Side-chain replacements in a nanobody against NADH dehydrogenase I subunit F

Our target was NADH dehydrogenase I subunit F from Campylobacter, with this sequence: MKLHRYEPCKKALCILDMPSINHKELFKDLNTEENFYISCIKDKAFKAKFFKCEIASISFVLALLAKFACDDFSHFDEGFLSAESCVGEEEISEILAFLKEAEFIVFDENLKHHQDYENIKFFLSFLARKFDLKLTCSNQKEDELKPCEFKGLQDLQNYDGLVVFKALLDDGFLHCSRQFLTLCKLNDKDEICINFEGKSINTKIILDENLQGTIAFLNFKDEGFAFKKVSVKRL

The binder, a nanobody numbered here straight along its chain, started as: QVQLQESGGGLVQAGGSLRLSCAASGSILSDSARGWYRQAPGKQRELVAVIFDDVTLYADSVKGRFTISRDNAKNTVYLQMDSLRPEDTAVYYCNAEKFGRNVEQYWGQGTQVTVSS

Here is the predicted structure of the unmutated complex.
Amino acid sequence: MKLHRYEPCKKALCILDMPSINHKELFKDLNTEENFYISCIKDKAFKAKFFKCEIASISFVLALLAKFACDDFSHFDEGFLSAESCVGEEEISEILAFLKEAEFIVFDENLKHHQDYENIKFFLSFLARKFDLKLTCSNQKEDELKPCEFKGLQDLQNYDGLVVFKALLDDGFLHCSRQFLTLCKLNDKDEICINFEGKSINTKIILDENLQGTIAFLNFKDEGFAFKKVSVKRL
Amino acid sequence: QVQLQESGGGLVQAGGSLRLSCAASGSILSDSARGWYRQAPGKQRELVAVIFDDVTLYADSVKGRFTISRDNAKNTVYLQMDSLRPEDTAVYYCNAEKFGRNVEQYWGQGTQVTVSS
Repeated sequence: MKLHRYEPCKKALCILDMPSINHKELFKDLNTEENFYISCIKDKAFKAKFFKCEIASISFVLALLAKFACDDFSHFDEGFLSAESCVGEEEISEILAFLKEAEFIVFDENLKHHQDYENIKFFLSFLARKFDLKLTCSNQKEDELKPCEFKGLQDLQNYDGLVVFKALLDDGFLHCSRQFLTLCKLNDKDEICINFEGKSINTKIILDENLQGTIAFLNFKDEGFAFKKVSVKRL
Repeated sequence: QVQLQESGGGLVQAGGSLRLSCAASGSILSDSARGWYRQAPGKQRELVAVIFDDVTLYADSVKGRFTISRDNAKNTVYLQMDSLRPEDTAVYYCNAEKFGRNVEQYWGQGTQVTVSS
């Protein structure tokens, strides 16, 4: 499947996490009320209509879209996929109606690090062909998705607890919600240690009134999936 | 007016092989998802395999044993069925769903596959 550059003013379904921060140049072209986006994080600067899913559940959301777009996928278990992604038939029906009018699907480059990326590629390719859409990777490279085979959906990774999203912030502080602070039993501006995947990061925790839930934002070097299940403790 | 014609069904012993073909006439289906379904007596029709472009999907029950392929020049899809089991006994239907904003599906008449123990 050929990848295209996004064309401004074309209706797009966006599968992007915090495009106003992590995809600033592409965001300028996408930021209209005529677009839809699917993410586990609401980007308050993004004017597109928001459809919330669970962390890393995009493979299940795409499977639901395929199931209701084509009888070839009618055997997929809707109840299971909806329960795990927290996306229901009403949302899926609305997104499918939008795809009939859309011209692009724009997907996050970071999805290449998703545990189920091969199936994500399969569904992106199918939906693009089914609805005669162009695919755009968020890196805007005119590349090609390699041929793929559907390999049966993998169970979603468990993200219960505290999660850090790799955000391209101007500082190196952990930006979090009040809920995050309460769960950690920490105060604003505390010195902290963040642990994940055998790594440790010492920084300061900063309250951001625009954030909600158990996902905090940090600018850090990592080449993996953007969402990390973490532990946080006071230094 | 699109018509699909299956061929290659028959009787085979367990562990044997068959190759099904589905030729299409009346229109070129290169811009379609092409698939195979099967229906055993008293059961619902189930997906066996689908192909579009170079992308494939298999039912878990046939994965590793069946291979779907296509020849766009002949407007034909194939199902290579290896290591056949008695539970593979069914009527096999080919299917085409055209890409586009509207649903357009076409079905073959079906071909019987019987796997004896």

All the structures and changes in binding came from computation, and none from measurement.

Step 1. We began with F99L, in the binder's CDR3. The starting design could not be placed reliably on the target, so Phe99 had no known partners. The variant was predicted to bind worse. Its placement was just as uncertain, leaving no contacts to explain the result, and the starting design remained the template, the best design so far.

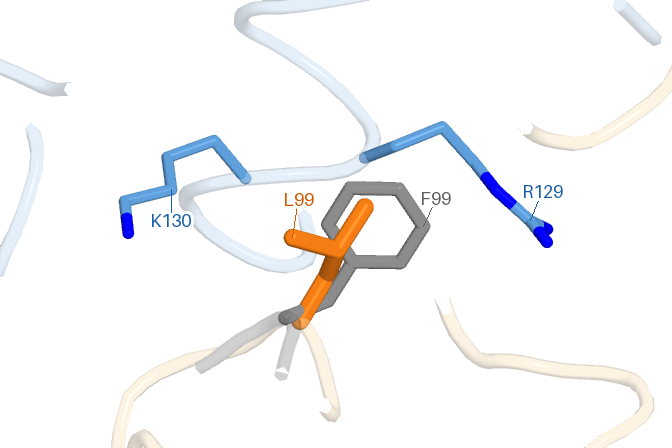
F99L near target Arg129 and Lys130, with the old side chain in gray, the new one in orange and target residues in blue. Each close-up shows one of several predicted models, with close polar atoms joined by dashes; the text counts only contacts that most of the models share.

Step 2. Next came F52L, the same exchange of an aromatic ring for a branched side chain, now at a CDR2 position whose contacts were also unknown. Predicted binding was weaker. No dependable docking emerged, so we could only suspect that the ring was useful, and Phe52 stayed.

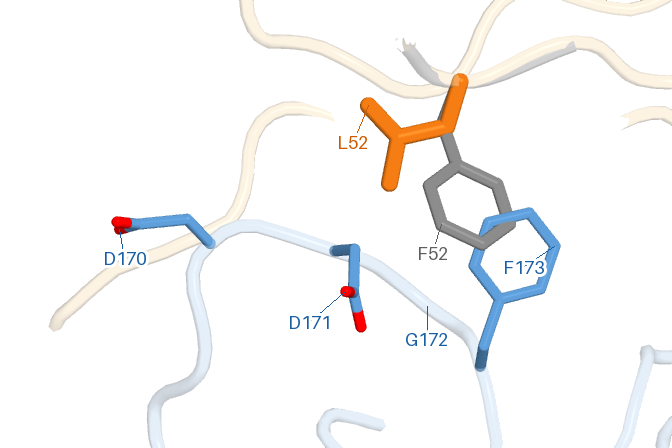
F52L, with the old binder laid onto the new pose, near target Asp170, Asp171, Gly172 and Phe173.

Step 3. F52L appeared again, together with L57F and Y58Q in CDR2 and E97D in CDR3. None of the old residues had partners we could trust. This design was inferior by the score and was dropped. It too lacked a settled position, and the loss could not be assigned to any one replacement.

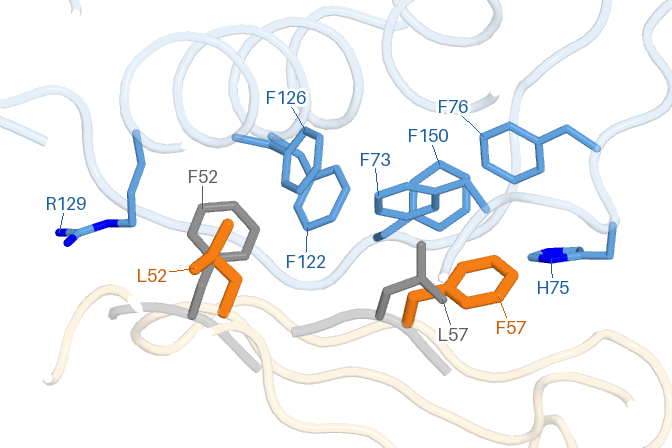
F52L and L57F with target Phe73, His75, Phe76, Phe122, Phe126, Arg129 and Phe150.

Step 4. Here D54F in CDR2 accompanied R101E, V103Y and Q105H in CDR3, with the template's contacts still undefined. The set was predicted to be deleterious, and the template stood. Adding rings and reversing a charge had produced no credible complex from which to read a cause.

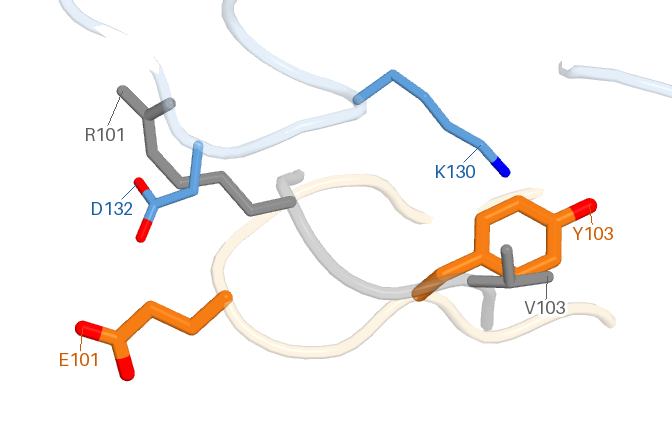
R101E and V103Y, with the old binder laid onto the new pose, near target Lys130 and Asp132.

Step 5. The single replacement Q105K put a positive charge in CDR3, where neutral Gln105 had no assignable contact. This design was predicted to bind better and became the template. For the first time the nanobody took up a well-defined position, with its Lys105 forming a salt bridge to target Asp71. A long, positively charged side chain probably helped anchor the loop at this acidic spot.

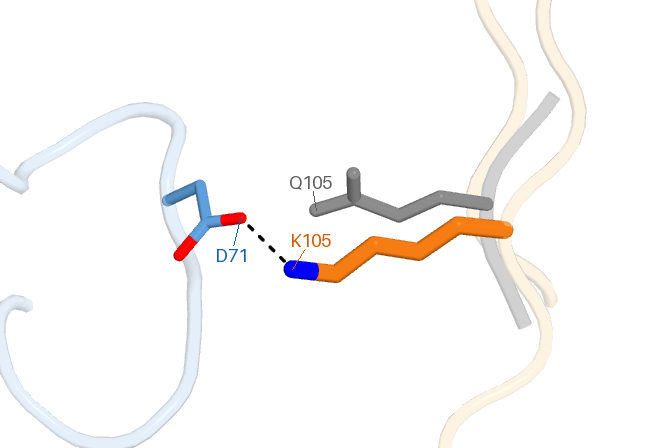
Q105K with target Asp71.

Step 6. On that template came A33G, D53E, Y58R and R101G. The binder's Ala33, in CDR1, had no lasting contact, while its Asp53 lay against target Arg129 in a salt bridge and its Tyr58 rested on target Glu149. Binder Arg101 touched target Glu101 and hydrogen-bonded to the backbone of target Lys100. Predicted binding was much weaker, and the set was discarded. The docking became uncertain again, perhaps because three contacting side chains had changed at once and two new glycines had loosened the loops.

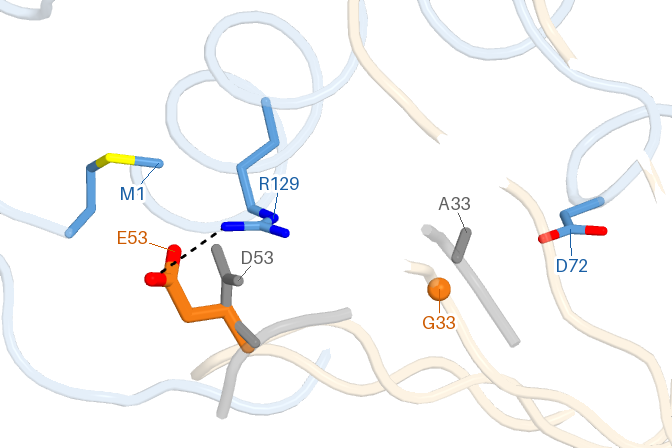
D53E and A33G with target Met1, Asp72 and Arg129.

Step 7. This step combined D54E, L57I, Y58V and G100I. Binder Asp54 had no regular partner, but Leu57 nestled among the target's Phe73, Phe122 and Phe150, and Tyr58 met target Glu149. Binder Gly100 shared a main-chain hydrogen bond with target Lys130. The variant was predicted to bind far worse and was not kept. It could no longer be positioned with confidence. Isoleucine may have denied CDR3 a backbone shape open to glycine, though the CDR2 replacements could equally have been responsible.

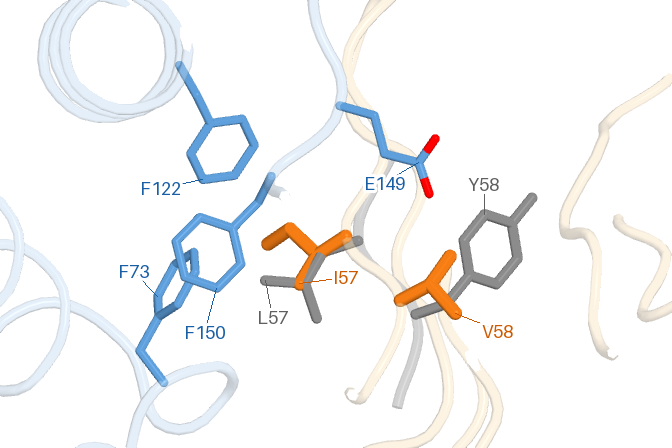
L57I and Y58V with target Phe73, Phe122, Glu149 and Phe150.

Step 8. Then came A33L, T56G, N95L and V103G. Of the four old residues, only Thr56 consistently engaged the target, through a hydrogen bond between its backbone and that of target Phe150. The result was superior by the score, and all four replacements entered the template. None of the new residues held a steady contact. Elsewhere, binder Val55 gained packing against target Cys148, while binder Leu47 and Tyr58 left target Asp72 and Glu149, respectively. CDR2 may have settled differently, but the contacts did not clearly explain the gain or single out a replacement.

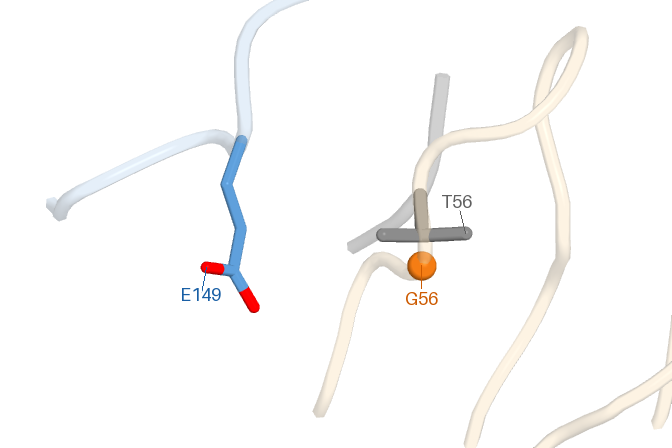
T56G with target Glu149.

Step 9. The next set was D53W, G56D, L57F and F99M. In the template, Asp53 paired with target Arg129, Gly56 had no stable partner, and Leu57 touched target Phe73 and Phe150. Binder Phe99 lay across target Phe126, Arg129 and Lys130. Together these replacements were predicted to be strongly deleterious, and none was retained. With no trustworthy complex to inspect, crowding by two large new rings in CDR2 was only one possible reason.

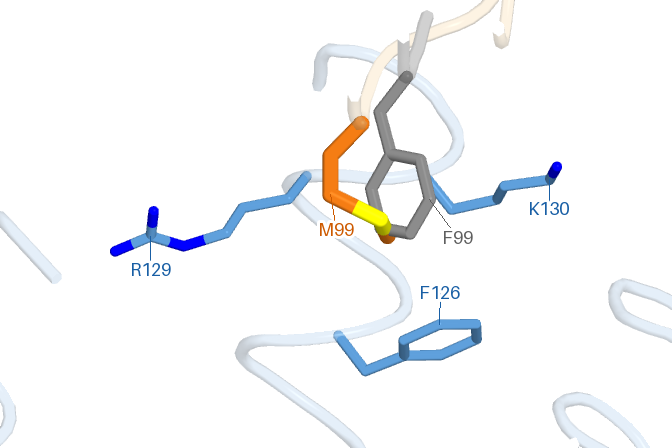
F99M with target Phe126, Arg129 and Lys130.

Step 10. Now F99L returned on its own, removing the ring that lay on target Phe126, Arg129 and Lys130. Predicted binding was stronger, and this became the template. Binder Leu99 kept all three partners. The binder also gained packing from Asp31 to target Arg129, from Leu33 to target Phe126 and from Asp53 to target Pro147, although Asp53 lost its salt bridge to Arg129. The smaller side chain plausibly let CDR1 come closer. Since the same replacement had been unfavorable in step 1, its value apparently depended on the changes adopted in between.

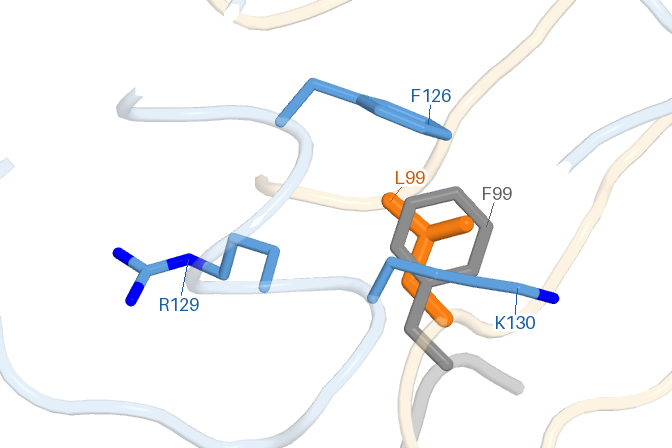
F99L with target Phe126, Arg129 and Lys130.

Step 11. L29S exchanged a hydrophobic CDR1 residue, which had no persistent target contact, for a small polar one. The design was far inferior by the score, so Leu29 stayed. Ser29 made no steady contact either, but binder Asp31 lost both its packing and its salt bridge with target Arg129, and binder Leu33 left target Phe126. New contacts from the binder's Arg34 and Leu47 to target Asp72 did not compensate, nor did the restored bridge from its Asp53 to Arg129. Leu29 probably supported CDR1 from within, holding its neighbors toward the target.

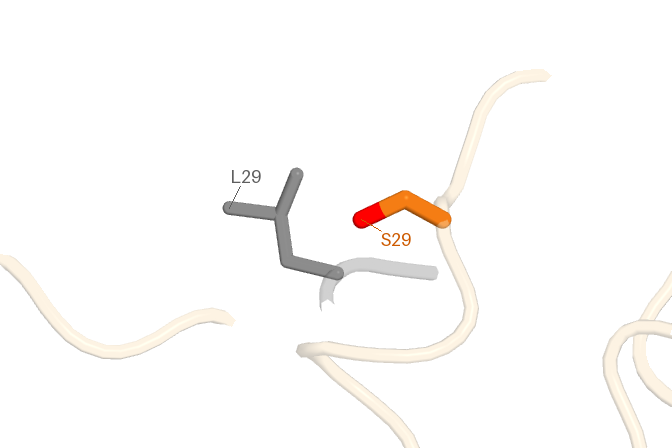
L29S, with no target residue near enough to be drawn.

Step 12. L33K placed a charge where binder Leu33 touched both Asp72 and Phe126 of the target. It was predicted to bind worse, and the template was unchanged. Lys33 did form a salt bridge with Asp72, but gave up Phe126. Despite a few gains elsewhere, the binder's Leu47, Phe52 and Asp53 also lost their packing on target His75, Arg129 and Pro147, respectively. At this border between acidic and aromatic surface, covering the ring seemed to be worth more than pairing the charge.

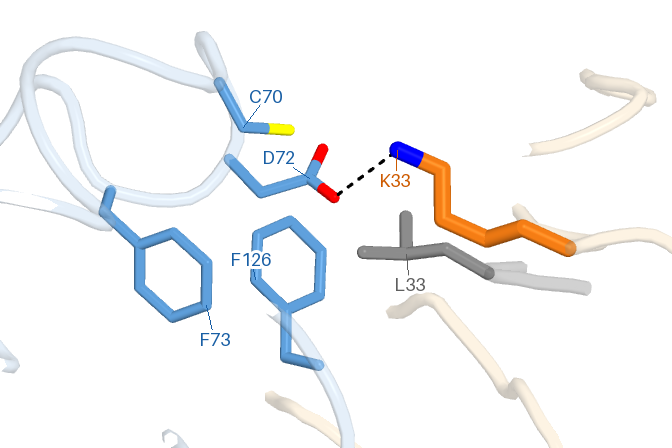
L33K with target Cys70, Asp72, Phe73 and Phe126.

Step 13. D31E added one methylene to binder Asp31, which sat against target Arg129 and formed a salt bridge with it. The replacement was predicted to be highly deleterious and was rejected. Although equal in charge, Glu31 found no lasting partner. Binder Asp53 paired with Arg129 again, while packing on target Phe126, His75 and Pro147 was lost at binder positions 33, 47 and 53. The fit apparently depended on the shorter reach of aspartate.

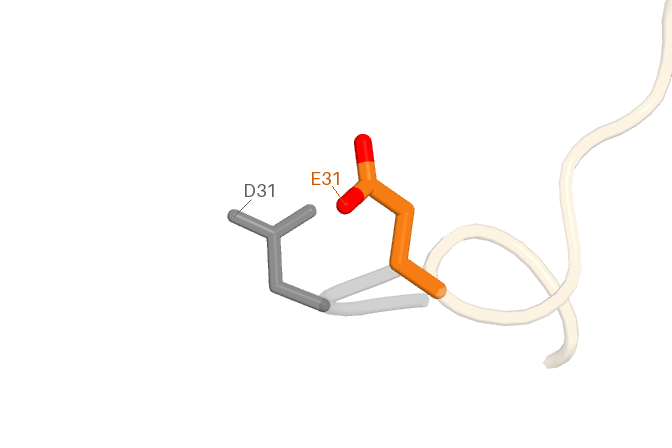
D31E, with the old binder laid onto the new pose and no target residue near enough to be drawn.

Step 14. D31S, L33K, L57I and L95F were made together. Binder Asp31 held target Arg129, and binder Leu33 touched target Asp72 and Phe126. The binder's Leu57 reached target Phe73, Phe76, Phe122 and Phe150, while its Leu95 only grazed Asp72. Predicted binding was far weaker, and the template stood. Lys33 formed a salt bridge with Asp72 and Phe95 leaned on the same residue, but Ser31 scarcely reached Arg129 and Ile57 missed Phe76. Contacts with target His75 and Pro147 were also lost. These losses probably outweighed the gains, although only L33K had been tested alone.

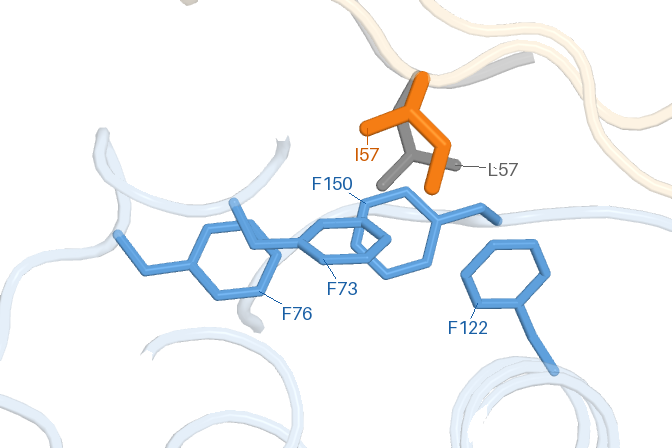
L57I with target Phe73, Phe76, Phe122 and Phe150.

The best design overall was the template from step 10, carrying A33L, T56G, N95L, F99L, V103G and Q105K. It was predicted to bind far better than the start, with a confidently modelled interface.

Its sequence was: QVQLQESGGGLVQAGGSLRLSCAASGSILSDSLRGWYRQAPGKQRELVAVIFDDVGLYADSVKGRFTISRDNAKNTVYLQMDSLRPEDTAVYYCLAEKLGRNGEKYWGQGTQVTVSS

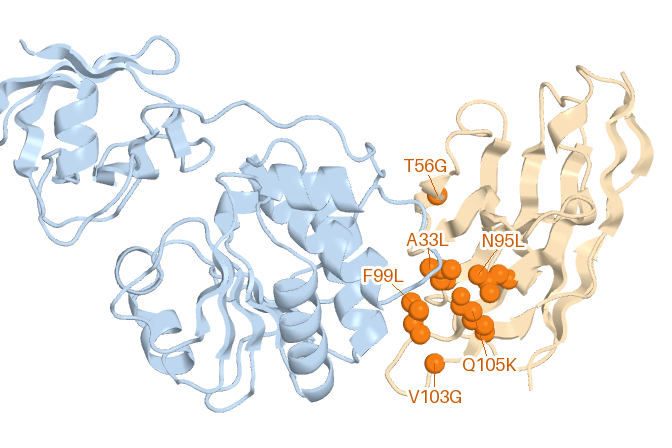
The whole final complex, with the target in pale blue, the binder in pale orange and the side chains that differ from the start as orange spheres.

So what did this target want from a binder? The predictions favored hydrophobic cover for its phenylalanines. Binder Leu57 met target Phe73, Phe76, Phe122 and Phe150, and binder Phe52 lay on target Phe122, Ser125, Phe126 and Arg129. Binder Val55 covered Phe122 and the target stretch from Pro147 to Phe150, while framework Leu47 touched target His75. Around target Phe126, leucine was preferred to lysine at binder position 33 and, in the later template, to phenylalanine at position 99.

Around that patch, the predictions favored well-placed charges: a short acid at binder position 31 for target Arg129, and lysine at position 105 for target Asp71 and Asp72. Framework Tyr37 added a hydrogen bond to Asp72, and binder Glu97 paired with target Lys130 despite lying near Asp72's like charge. In CDR3, Gly100 bonded to the backbone of target Arg129, and Arg101 to that of target Lys100, Ala102 and Phe131, although neither was replaced alone.

The predictions argued against lengthening binder Asp31, putting lysine at position 33, or trading Leu29 for serine, even though that leucine had no steady target contact. They also gave no reason to chase salt bridges at the expense of packing. Every variant of the best design regained the bridge from binder Asp53 to target Arg129, yet each lost the contact between binder position 33 and target Phe126, and each was predicted to bind worse.